# A nanobody on the helical face of an HEPN domain

## The surface under the binder

The nanobody covers a face of the target built almost entirely from helices, rich in acidic side chains, with small polar residues and a few greasy patches between them. The target is the HEPN domain-containing protein from Rhodothermales, and the chain used may be only one domain of it. The structures described here were computed, and so was the direction in which each change moved binding; no measurement has confirmed either. Residues are numbered sequentially along each chain.

Target sequence: MSETSKSGEDPTEALLQKANQALDDASYLLEDDRVEAAMNRAYYAAFHAARAALLTEGEEPTSHAGILSRFSYHFVRTGRISEEVGKVLARAETDRNRADYDAFSVFEIQAAEDLVGDVSQFIEAVGQVIKNHRE

Starting nanobody: QVQLVESGGGLVQAEGSLRLSCLVSGDVTTLHLMGWYRQAPGKQREFVARIRYNDSANYADSVRGRFTISKDNSKKTLYLQMGSLQPEDTAVYYCRLYSSSGYWGQGTQVTVSS

Structure prediction before any mutation:
Amino acid sequence: MSETSKSGEDPTEALLQKANQALDDASYLLEDDRVEAAMNRAYYAAFHAARAALLTEGEEPTSHAGILSRFSYHFVRTGRISEEVGKVLARAETDRNRADYDAFSVFEIQAAEDLVGDVSQFIEAVGQVIKNHRE
Amino acid sequence: QVQLVESGGGLVQAEGSLRLSCLVSGDVTTLHLMGWYRQAPGKQREFVARIRYNDSANYADSVRGRFTISKDNSKKTLYLQMGSLQPEDTAVYYCRLYSSSGYWGQGTQVTVSS
């Protein structure tokens, strides 16, 4: 069914590539002081990485809440990913929602930079979990 | 309880080269997202370069093509190779580990003479 190269890749690797691309986008947006856009891309980077991790457990939740819940169940509650790192996914969603729906919220560039950093750490932790799974 | 210590700054002639290092110590296993910033006298601190755990990098337009950011996870060290240095590159250079905990180094002075 899958083609070789980009379209025939392992779905887990494809999601990690999407996560890394979104994080690259967030990093470039920080250069342009595009604070809310950078936070949005950082959220999607974390989101894609979480999906990649869940795929190694045979799960593909279809909602953001499902992804949060199942990620916590498989990786955080088991100690495979620390609580501090695991909370980044929920914090990224919360910050994105505030940016999208709170007309009076103002985010400084440092908040976006911190989120991009936290998401980078999250993606690295997910990468290690996936590597350990493949043994 | 992470500490960042820059080194490698100094006085260099225009068109010269310099390599900055930033040693990361404390409870850090990998260098997930790090960067360099600089601050010239009387100016705001500005972004210079950023590198991710997978070695992808971003550069400020003013340094693209002249500066190279890199890292060595085994040595917990971030680097900035600076080439074709100009007097405008004179500044205190700071390294940063991006996180909500906010880790910065103390800075190292780079002075480029004309």
């Amino acid at each position: 069914m899958s083609e070789t190269s980009k379209s025939g890749e392992d779905p887990t690797e494809a999601l990690l590539q999407k996560a890394n691309q979104a994080l690259d986008d967030a990093s470039y947006l920080l250069e342009d002081d595009r604070v809310e856009a950078a936070m949005n891309r950082a959220y999607y980077a974390a989101f894609h990485a979480a999906r990649a991790a869940l795929l190694t457990e045979g799960e593909e939740p279809t909602s953001h809440a499902g992804i949060l819940s199942r990620f916590s169940y498989h990786f955080v509650r088991t100690g495979r990913i620390s609580e501090e790192v695991g909370k980044v996914l929920a914090r990224a969603e919360t910050d994105r929602n505030r940016a999208d729906y709170d007309a009076f919220s103002v985010f400084e560039i440092q908040a976006a930079e911190d989120l991009v950093g936290d998401v980078s750490q999250f993606i690295e932790a997910v990468g290690q979990v996936i590597k350990n799974h493949r043994e | 309880q992470v500490q960042l210590v820059e080194s490698g700054g100094g006085l260099v002639q225009a068109e010269g080269s310099l390599r900055l290092s930033c040693l990361v110590s404390g409870d850090v296993t990998t260098l997930h997202l790090m960067g360099w910033y600089r601050q010239a006298p009387g100016k705001q601190r500005e972004f210079v370069a950023r590198i991710r755990y997978n070695d992808s990098a971003n550069y400020a337009d003013s340094v693209r093509g002249r500066f190279t950011i890199s890292k060595d996870n085994s040595k917990k060290t971030l680097y900035l190779q600076m080439g074709s240095l100009q007097p405008e590159d004179t500044a205190v250079y700071y390294c940063r580990l991006y996180s909500s905990s906010g880790y910065w180094g103390q800075g190292t002075q780079v002075t480029v003479s004309s």

In the starting model, all three CDRs reached the target. In CDR1, T30 hydrogen-bonded to the target's E124, while H32 and L33 lay against the helix from V116 to Q121. In CDR2, R52 formed a salt bridge with D24 and Y53 a hydrogen bond with N20. In CDR3, R96 bridged to E113 and D114, Y98 packed against E113, and S100 hydrogen-bonded to D118. The framework residue Y37 also hydrogen-bonded to E113. Each round below tried one or more changes on the current lead, which at first was this starting design.

## CDR2 and CDR3 over the helices

Round 1 made the change Y53Q in CDR2. It was predicted to bind about as well as the current lead, which stayed as it was. Y53 had hydrogen-bonded to the target's N20 and packed against E124; Q53 kept no lasting contact, and L33 lost its packing on G117. The near-tie suggests that the tyrosine's contacts contributed little on balance.

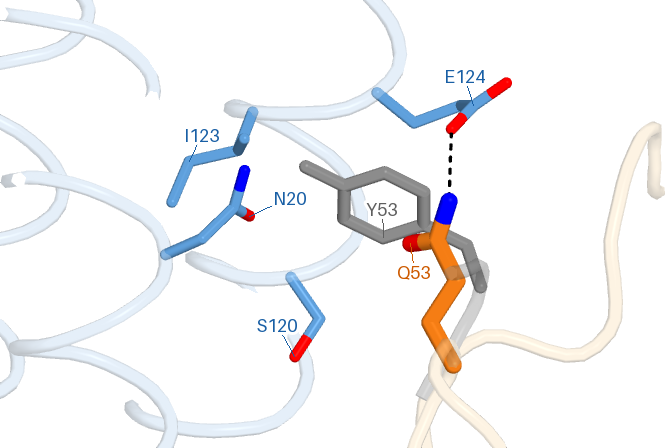
Close-up of Y53Q, with the old side chain in gray, the new one in orange and the target's N20, S120, I123 and E124 in blue. Dashes in these pictures mark polar contacts in a single prediction; the discussion ignores those that don't recur across predictions.

Round 2 paired N54G in CDR2 with Y98Q in CDR3. The pair was expected to be a weaker binder and was dropped. N54 had made no lasting contact, whereas Y98 had packed against the target's E113. The model gave no reliable placement for either new residue. Losing the aromatic ring may have hurt, but the two changes were not separated.

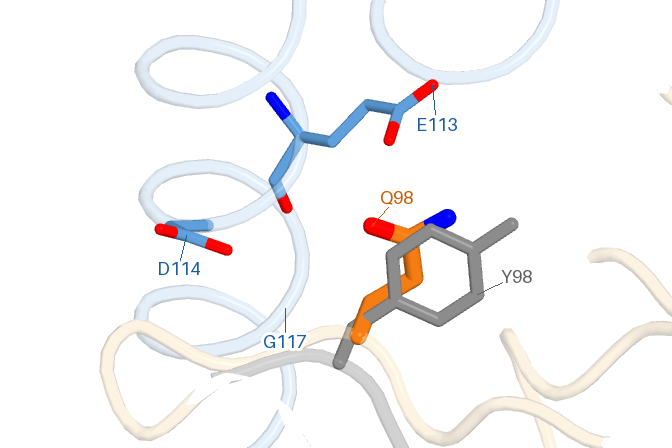
Close-up of Y98Q beside the target's E113, D114 and G117.

Round 3 combined R52Y and Y53F in CDR2 with S99N and S100R in CDR3. The design came out behind in the prediction, and the lead was kept. At stake were the salt bridge from R52 to D24, the hydrogen bond from Y53 to N20, and the hydrogen bonds of S100 to D118, made by both its backbone and its side chain; S99 had only grazed D114 and D118. The variant's placement was too uncertain to show which of these survived. Arginine is far bulkier than serine, which may have disturbed the close fit at position 100, though any of the four could be responsible.

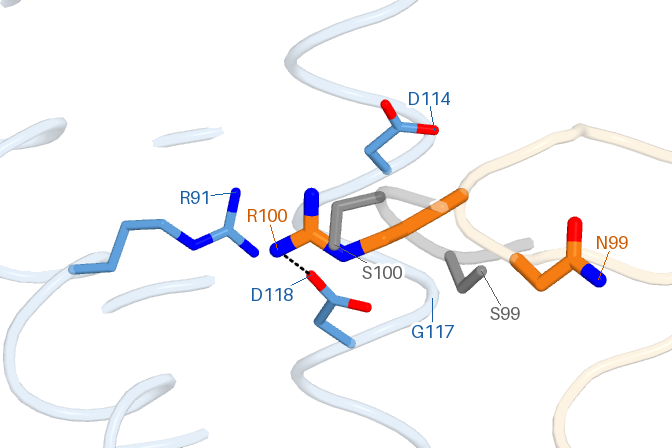
Close-up of S100R and S99N near the target's R91, D114, G117 and D118.

Round 4 changed R96 alone, to threonine. R96T was expected to be a weaker binder, so R96 stayed. This CDR3 arginine had packed on E113 and paired its positive charge with both E113 and D114. Threonine carries no charge, and the loss of that pairing is the likely reason for the drop.

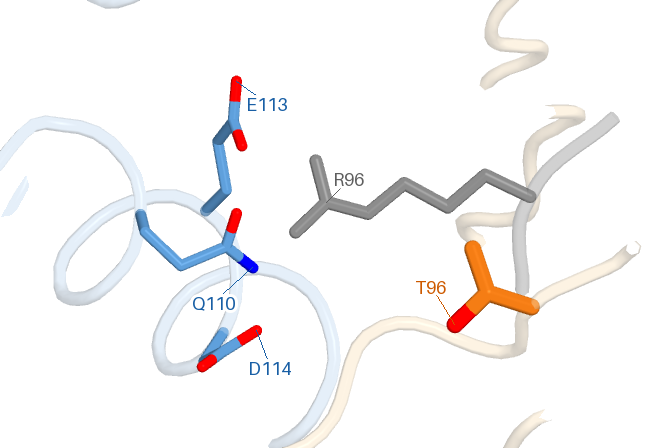
Close-up of R96T beside the target's Q110, E113 and D114.

Round 5 joined S56N in CDR2 to S100K in CDR3. Again the prediction put the variant behind, and neither change was kept. S56 had made only slight contact with D24, while S100 had held D118 through hydrogen bonds. Lysine brings a positive charge close to acidic D118, yet this did not rescue the pair; its length may have been a poor match for a spot that held a small serine. The share due to S56N is unknown.

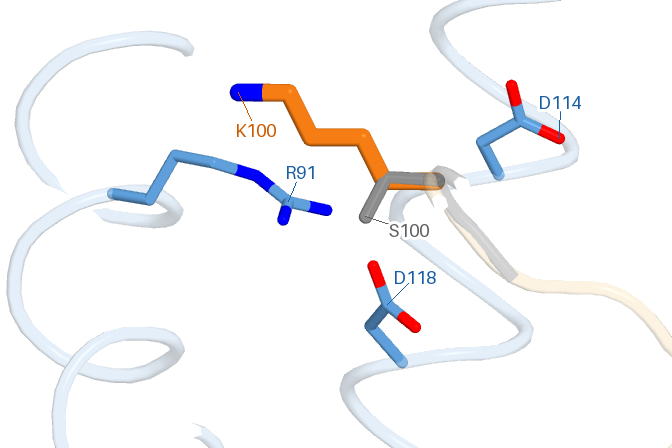
Close-up of S100K near the target's R91, D114 and D118.

## Positions 52 and 100

Round 6 made the single change R52T in CDR2. It came out ahead in the prediction and became the current lead. The salt bridge from R52 to the target's D24 was gone, and T52 only brushed S27. Elsewhere, N54 now hydrogen-bonded to D24, while T29 and the backbone of T30 hydrogen-bonded to E124. A plausible reading is that the shorter side chain let its neighbors settle closer, which more than repaid the lost charge pair.

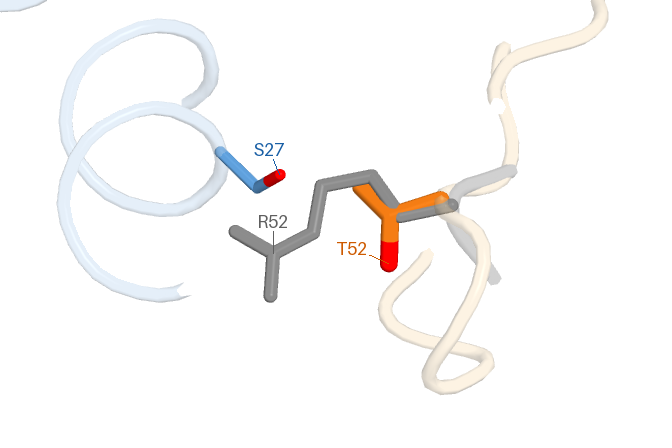
Close-up of R52T near the target's S27, with the old binder laid onto the new pose.

Round 7 made the change S100G in CDR3. The variant was expected to be a much weaker binder, and S100 was retained. In the lead, the S100 side chain hydrogen-bonded to the target's R91 and D118, and its backbone also bonded to D118. Glycine has no side chain to make such bonds and leaves the loop more flexible, either of which could account for the fall.

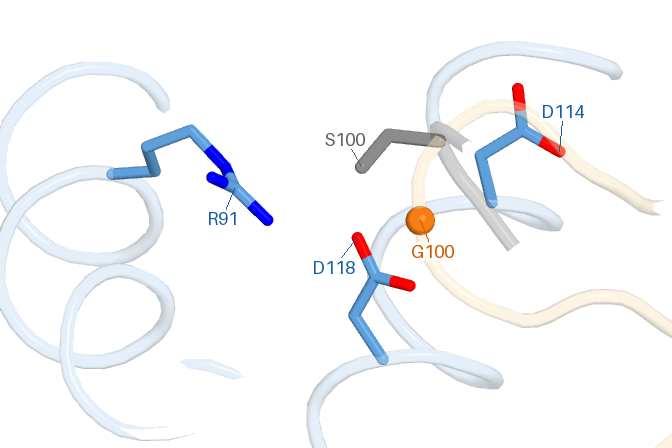
Close-up of S100G near the target's R91, D114 and D118, with the variant laid onto the earlier design's pose.

## CDR1 and its neighbors

Round 8 brought together T30V and H32N in CDR1, Y53Q in CDR2 and Y98L in CDR3. The combination was expected to be a stronger binder, and all four changes were carried forward. V30 gave up the hydrogen bonds to the target's E124 but still packed on it. N32 touched S120, Q121 and E124 more lightly than H32 had, Q53 grazed E124, and L98 spread light contact over E113, G117, D118 and Q121. Meanwhile R50 gained hydrogen bonds to S27, and the backbone of L33 gained one to S120. These new bonds may explain the gain, but no single change can claim it.

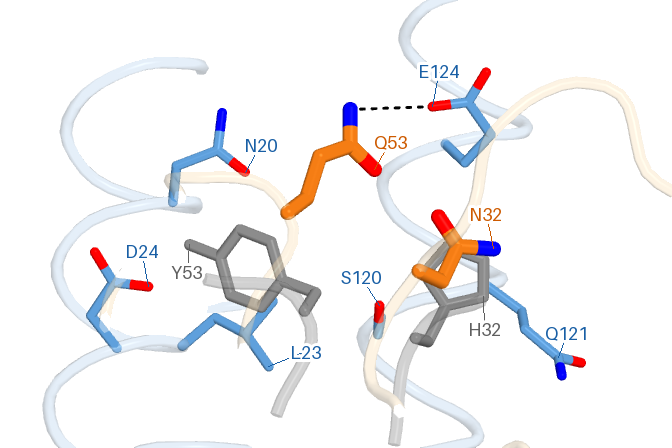
Close-up of H32N and Y53Q beside the target's N20, L23, D24, S120, Q121 and E124.

Round 9 paired V28I in CDR1 with S56A in CDR2. The pair came out far ahead in the prediction, and both changes entered the current lead. Neither altered its own contacts: position 28 stayed clear of the target, and position 56 still packed on D24. N54 gained a hydrogen bond to the backbone of N20, and L98 now packed on E113. Those modest shifts do not fully explain so large a step.

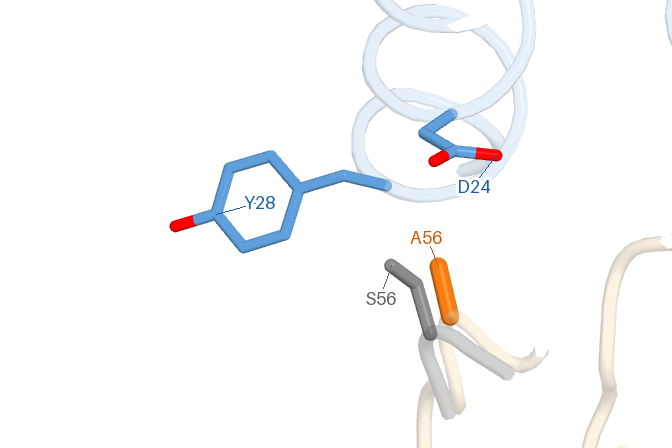
Close-up of S56A beside the target's D24 and Y28.

## R96 and the surrounding loops

Round 10 changed R50N and T52D in CDR2 together with R96G and S100A in CDR3. The design was expected to be a much weaker binder and was rejected. The lead had R50 hydrogen-bonded to S27 and to the backbone of L30, T52 bonded to D24, R96 bridged to E113 and D114, and S100 bonded to D118. The changes removed two positive charges and placed an aspartate near the target's own D24, so lost attraction and added repulsion are both plausible causes.

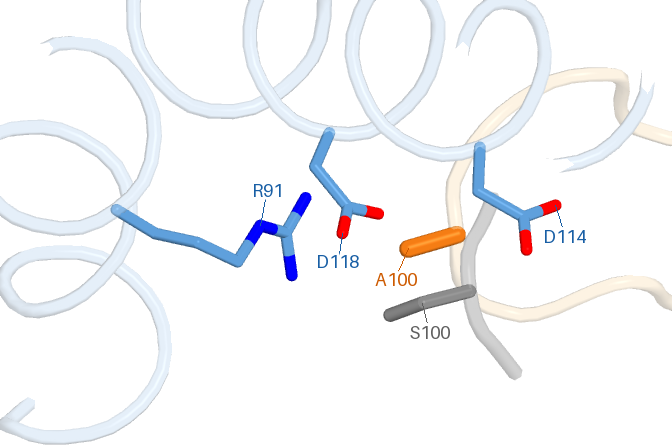
Close-up of S100A near the target's R91, D114 and D118, with the variant laid onto the earlier design's pose.

Round 11 joined V30I in CDR1 to R96L in CDR3. The prediction placed it far behind, and the lead did not change. V30 had packed on E124, and isoleucine is a close relative of valine. Leucine, by contrast, cannot pair with the charges of E113 and D114, which makes R96L the likelier culprit, though this was not tested separately.

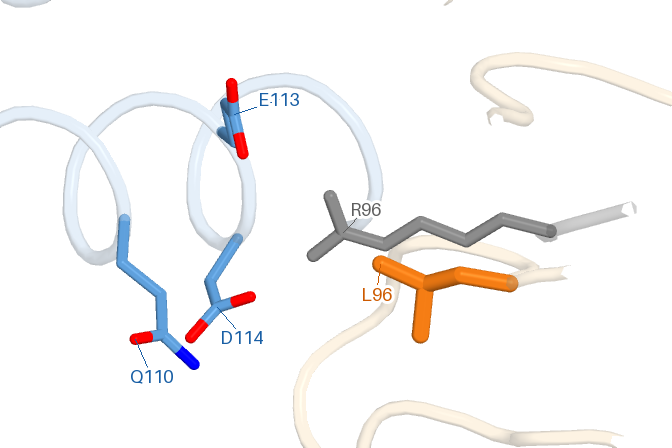
Close-up of R96L beside the target's Q110, E113 and D114.

Round 12 combined V30R in CDR1, N58M in CDR2, and R96N and S99H in CDR3. It was expected to be a much weaker binder, and none of the four was kept. N58 had hydrogen-bonded to S27 and packed on Y28, S99 had made only light contact, and R96 had held its salt bridges. Asparagine is polar but uncharged, so the acidic pair again lost its partner; how much the other changes added cannot be told.

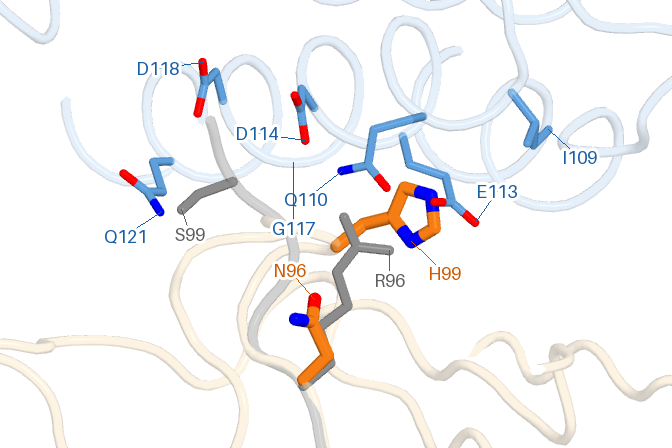
Close-up of S99H and R96N near the target's I109, Q110, E113, D114, G117, D118 and Q121, with the variant laid onto the earlier design's pose.

## N58, L33 and L98

Round 13 changed N58 alone, to glycine. N58G came out far behind in the prediction, and N58 was kept. The hydrogen bond to the target's S27 and the packing on Y28 vanished, leaving a faint touch on E31. R50 formed a salt bridge with E113 but lost its bond to S27. Without a side chain, glycine could not replace what asparagine had supplied.

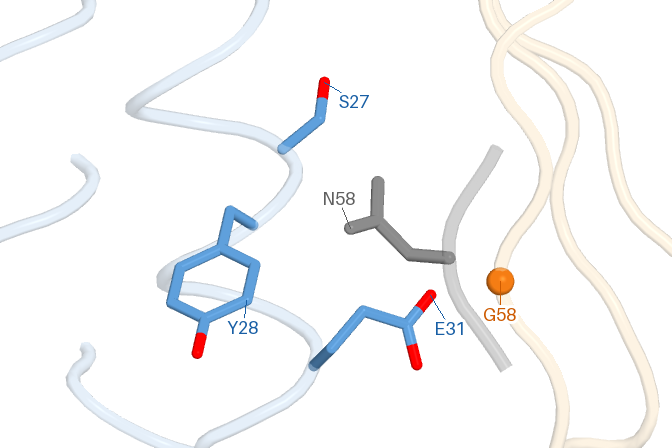
Close-up of N58G beside the target's S27, Y28 and E31.

Round 14 made the change L33G in CDR1. The variant was expected to be a much weaker binder, so the lead stood. L33 had packed on V116 and G117, with its backbone hydrogen-bonded to S120; G33 only skimmed S120. N32 also lost its packing on S120 and Q121. New contacts, including a salt bridge from R50 to E113, did not make up for this, probably because a greasy side chain had been removed from the interface.

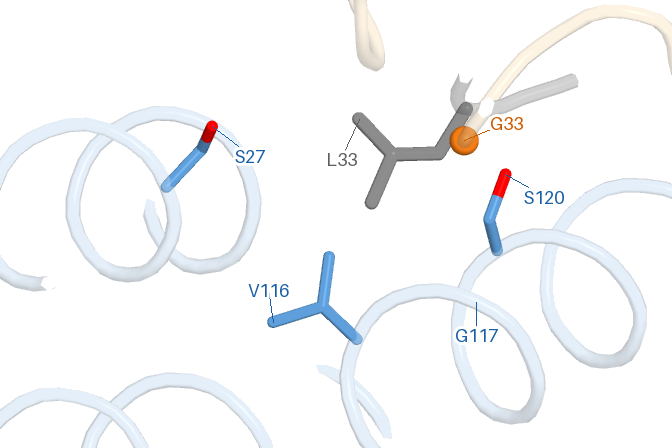
Close-up of L33G near the target's S27, V116, G117 and S120.

Round 15 made the change L98F in CDR3. It fell far behind in the prediction and was not adopted. F98 still packed on E113, as L98 had, but the whole binder shifted: the L33 backbone lost its bond to S120, and Y37 its bond to E113. The bulkier ring may have forced that shift, although a tyrosine had occupied the same position in earlier leads.

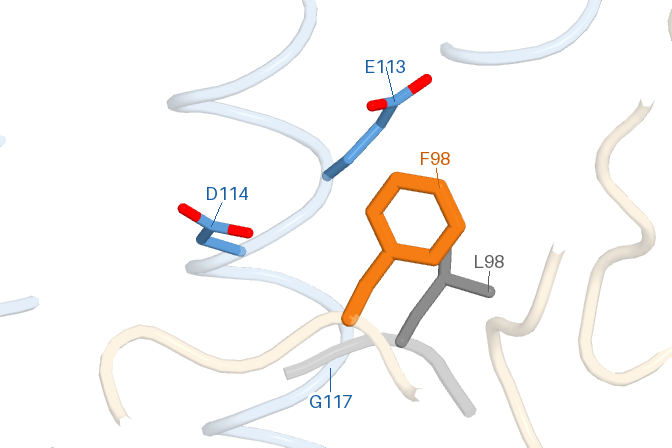
Close-up of L98F beside the target's E113, D114 and G117.

## The final design

The best design overall was therefore the lead from round 9, carrying V28I, T30V, H32N, R52T, Y53Q, S56A and Y98L. It was predicted to bind far more strongly than the starting nanobody.

Final nanobody: QVQLVESGGGLVQAEGSLRLSCLVSGDITVLNLMGWYRQAPGKQREFVARITQNDAANYADSVRGRFTISKDNSKKTLYLQMGSLQPEDTAVYYCRLLSSSGYWGQGTQVTVSS

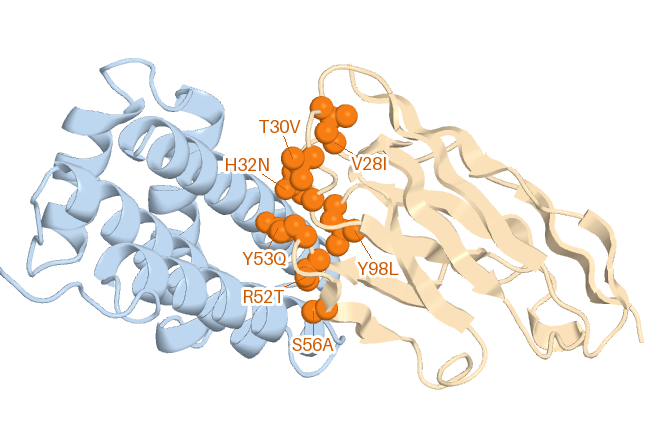
The whole final complex, with the target in pale blue, the binder in pale orange and the side chains that differ from the start as orange spheres.

## What this target wants from a binder

The predictions favor an arginine at position 96, facing the target's acidic E113 and D114. Threonine alone was worse there, and glycine, leucine and asparagine all appeared in designs that fell far behind. They also favor a serine at position 100, by D118: glycine alone was costly, while alanine, lysine and arginine featured only in losing combinations.

Position 33 calls for a greasy side chain against V116 and G117, and position 58 for a polar one that can reach S27 and Y28; glycine was heavily penalized at both. At position 98, leucine was favored over phenylalanine in the final setting, though its own share of the round 8 gain is unknown.

In CDR2, small, neutral threonine was preferred to arginine at position 52, even at the cost of a salt bridge with D24. Aspartate there is best avoided on grounds of charge, though it was tried only alongside other changes. Position 53 seemed tolerant, with tyrosine and glutamine nearly equal when compared alone. R50, bonded to S27 and L30, looks worth keeping, but its loss was never tested by itself.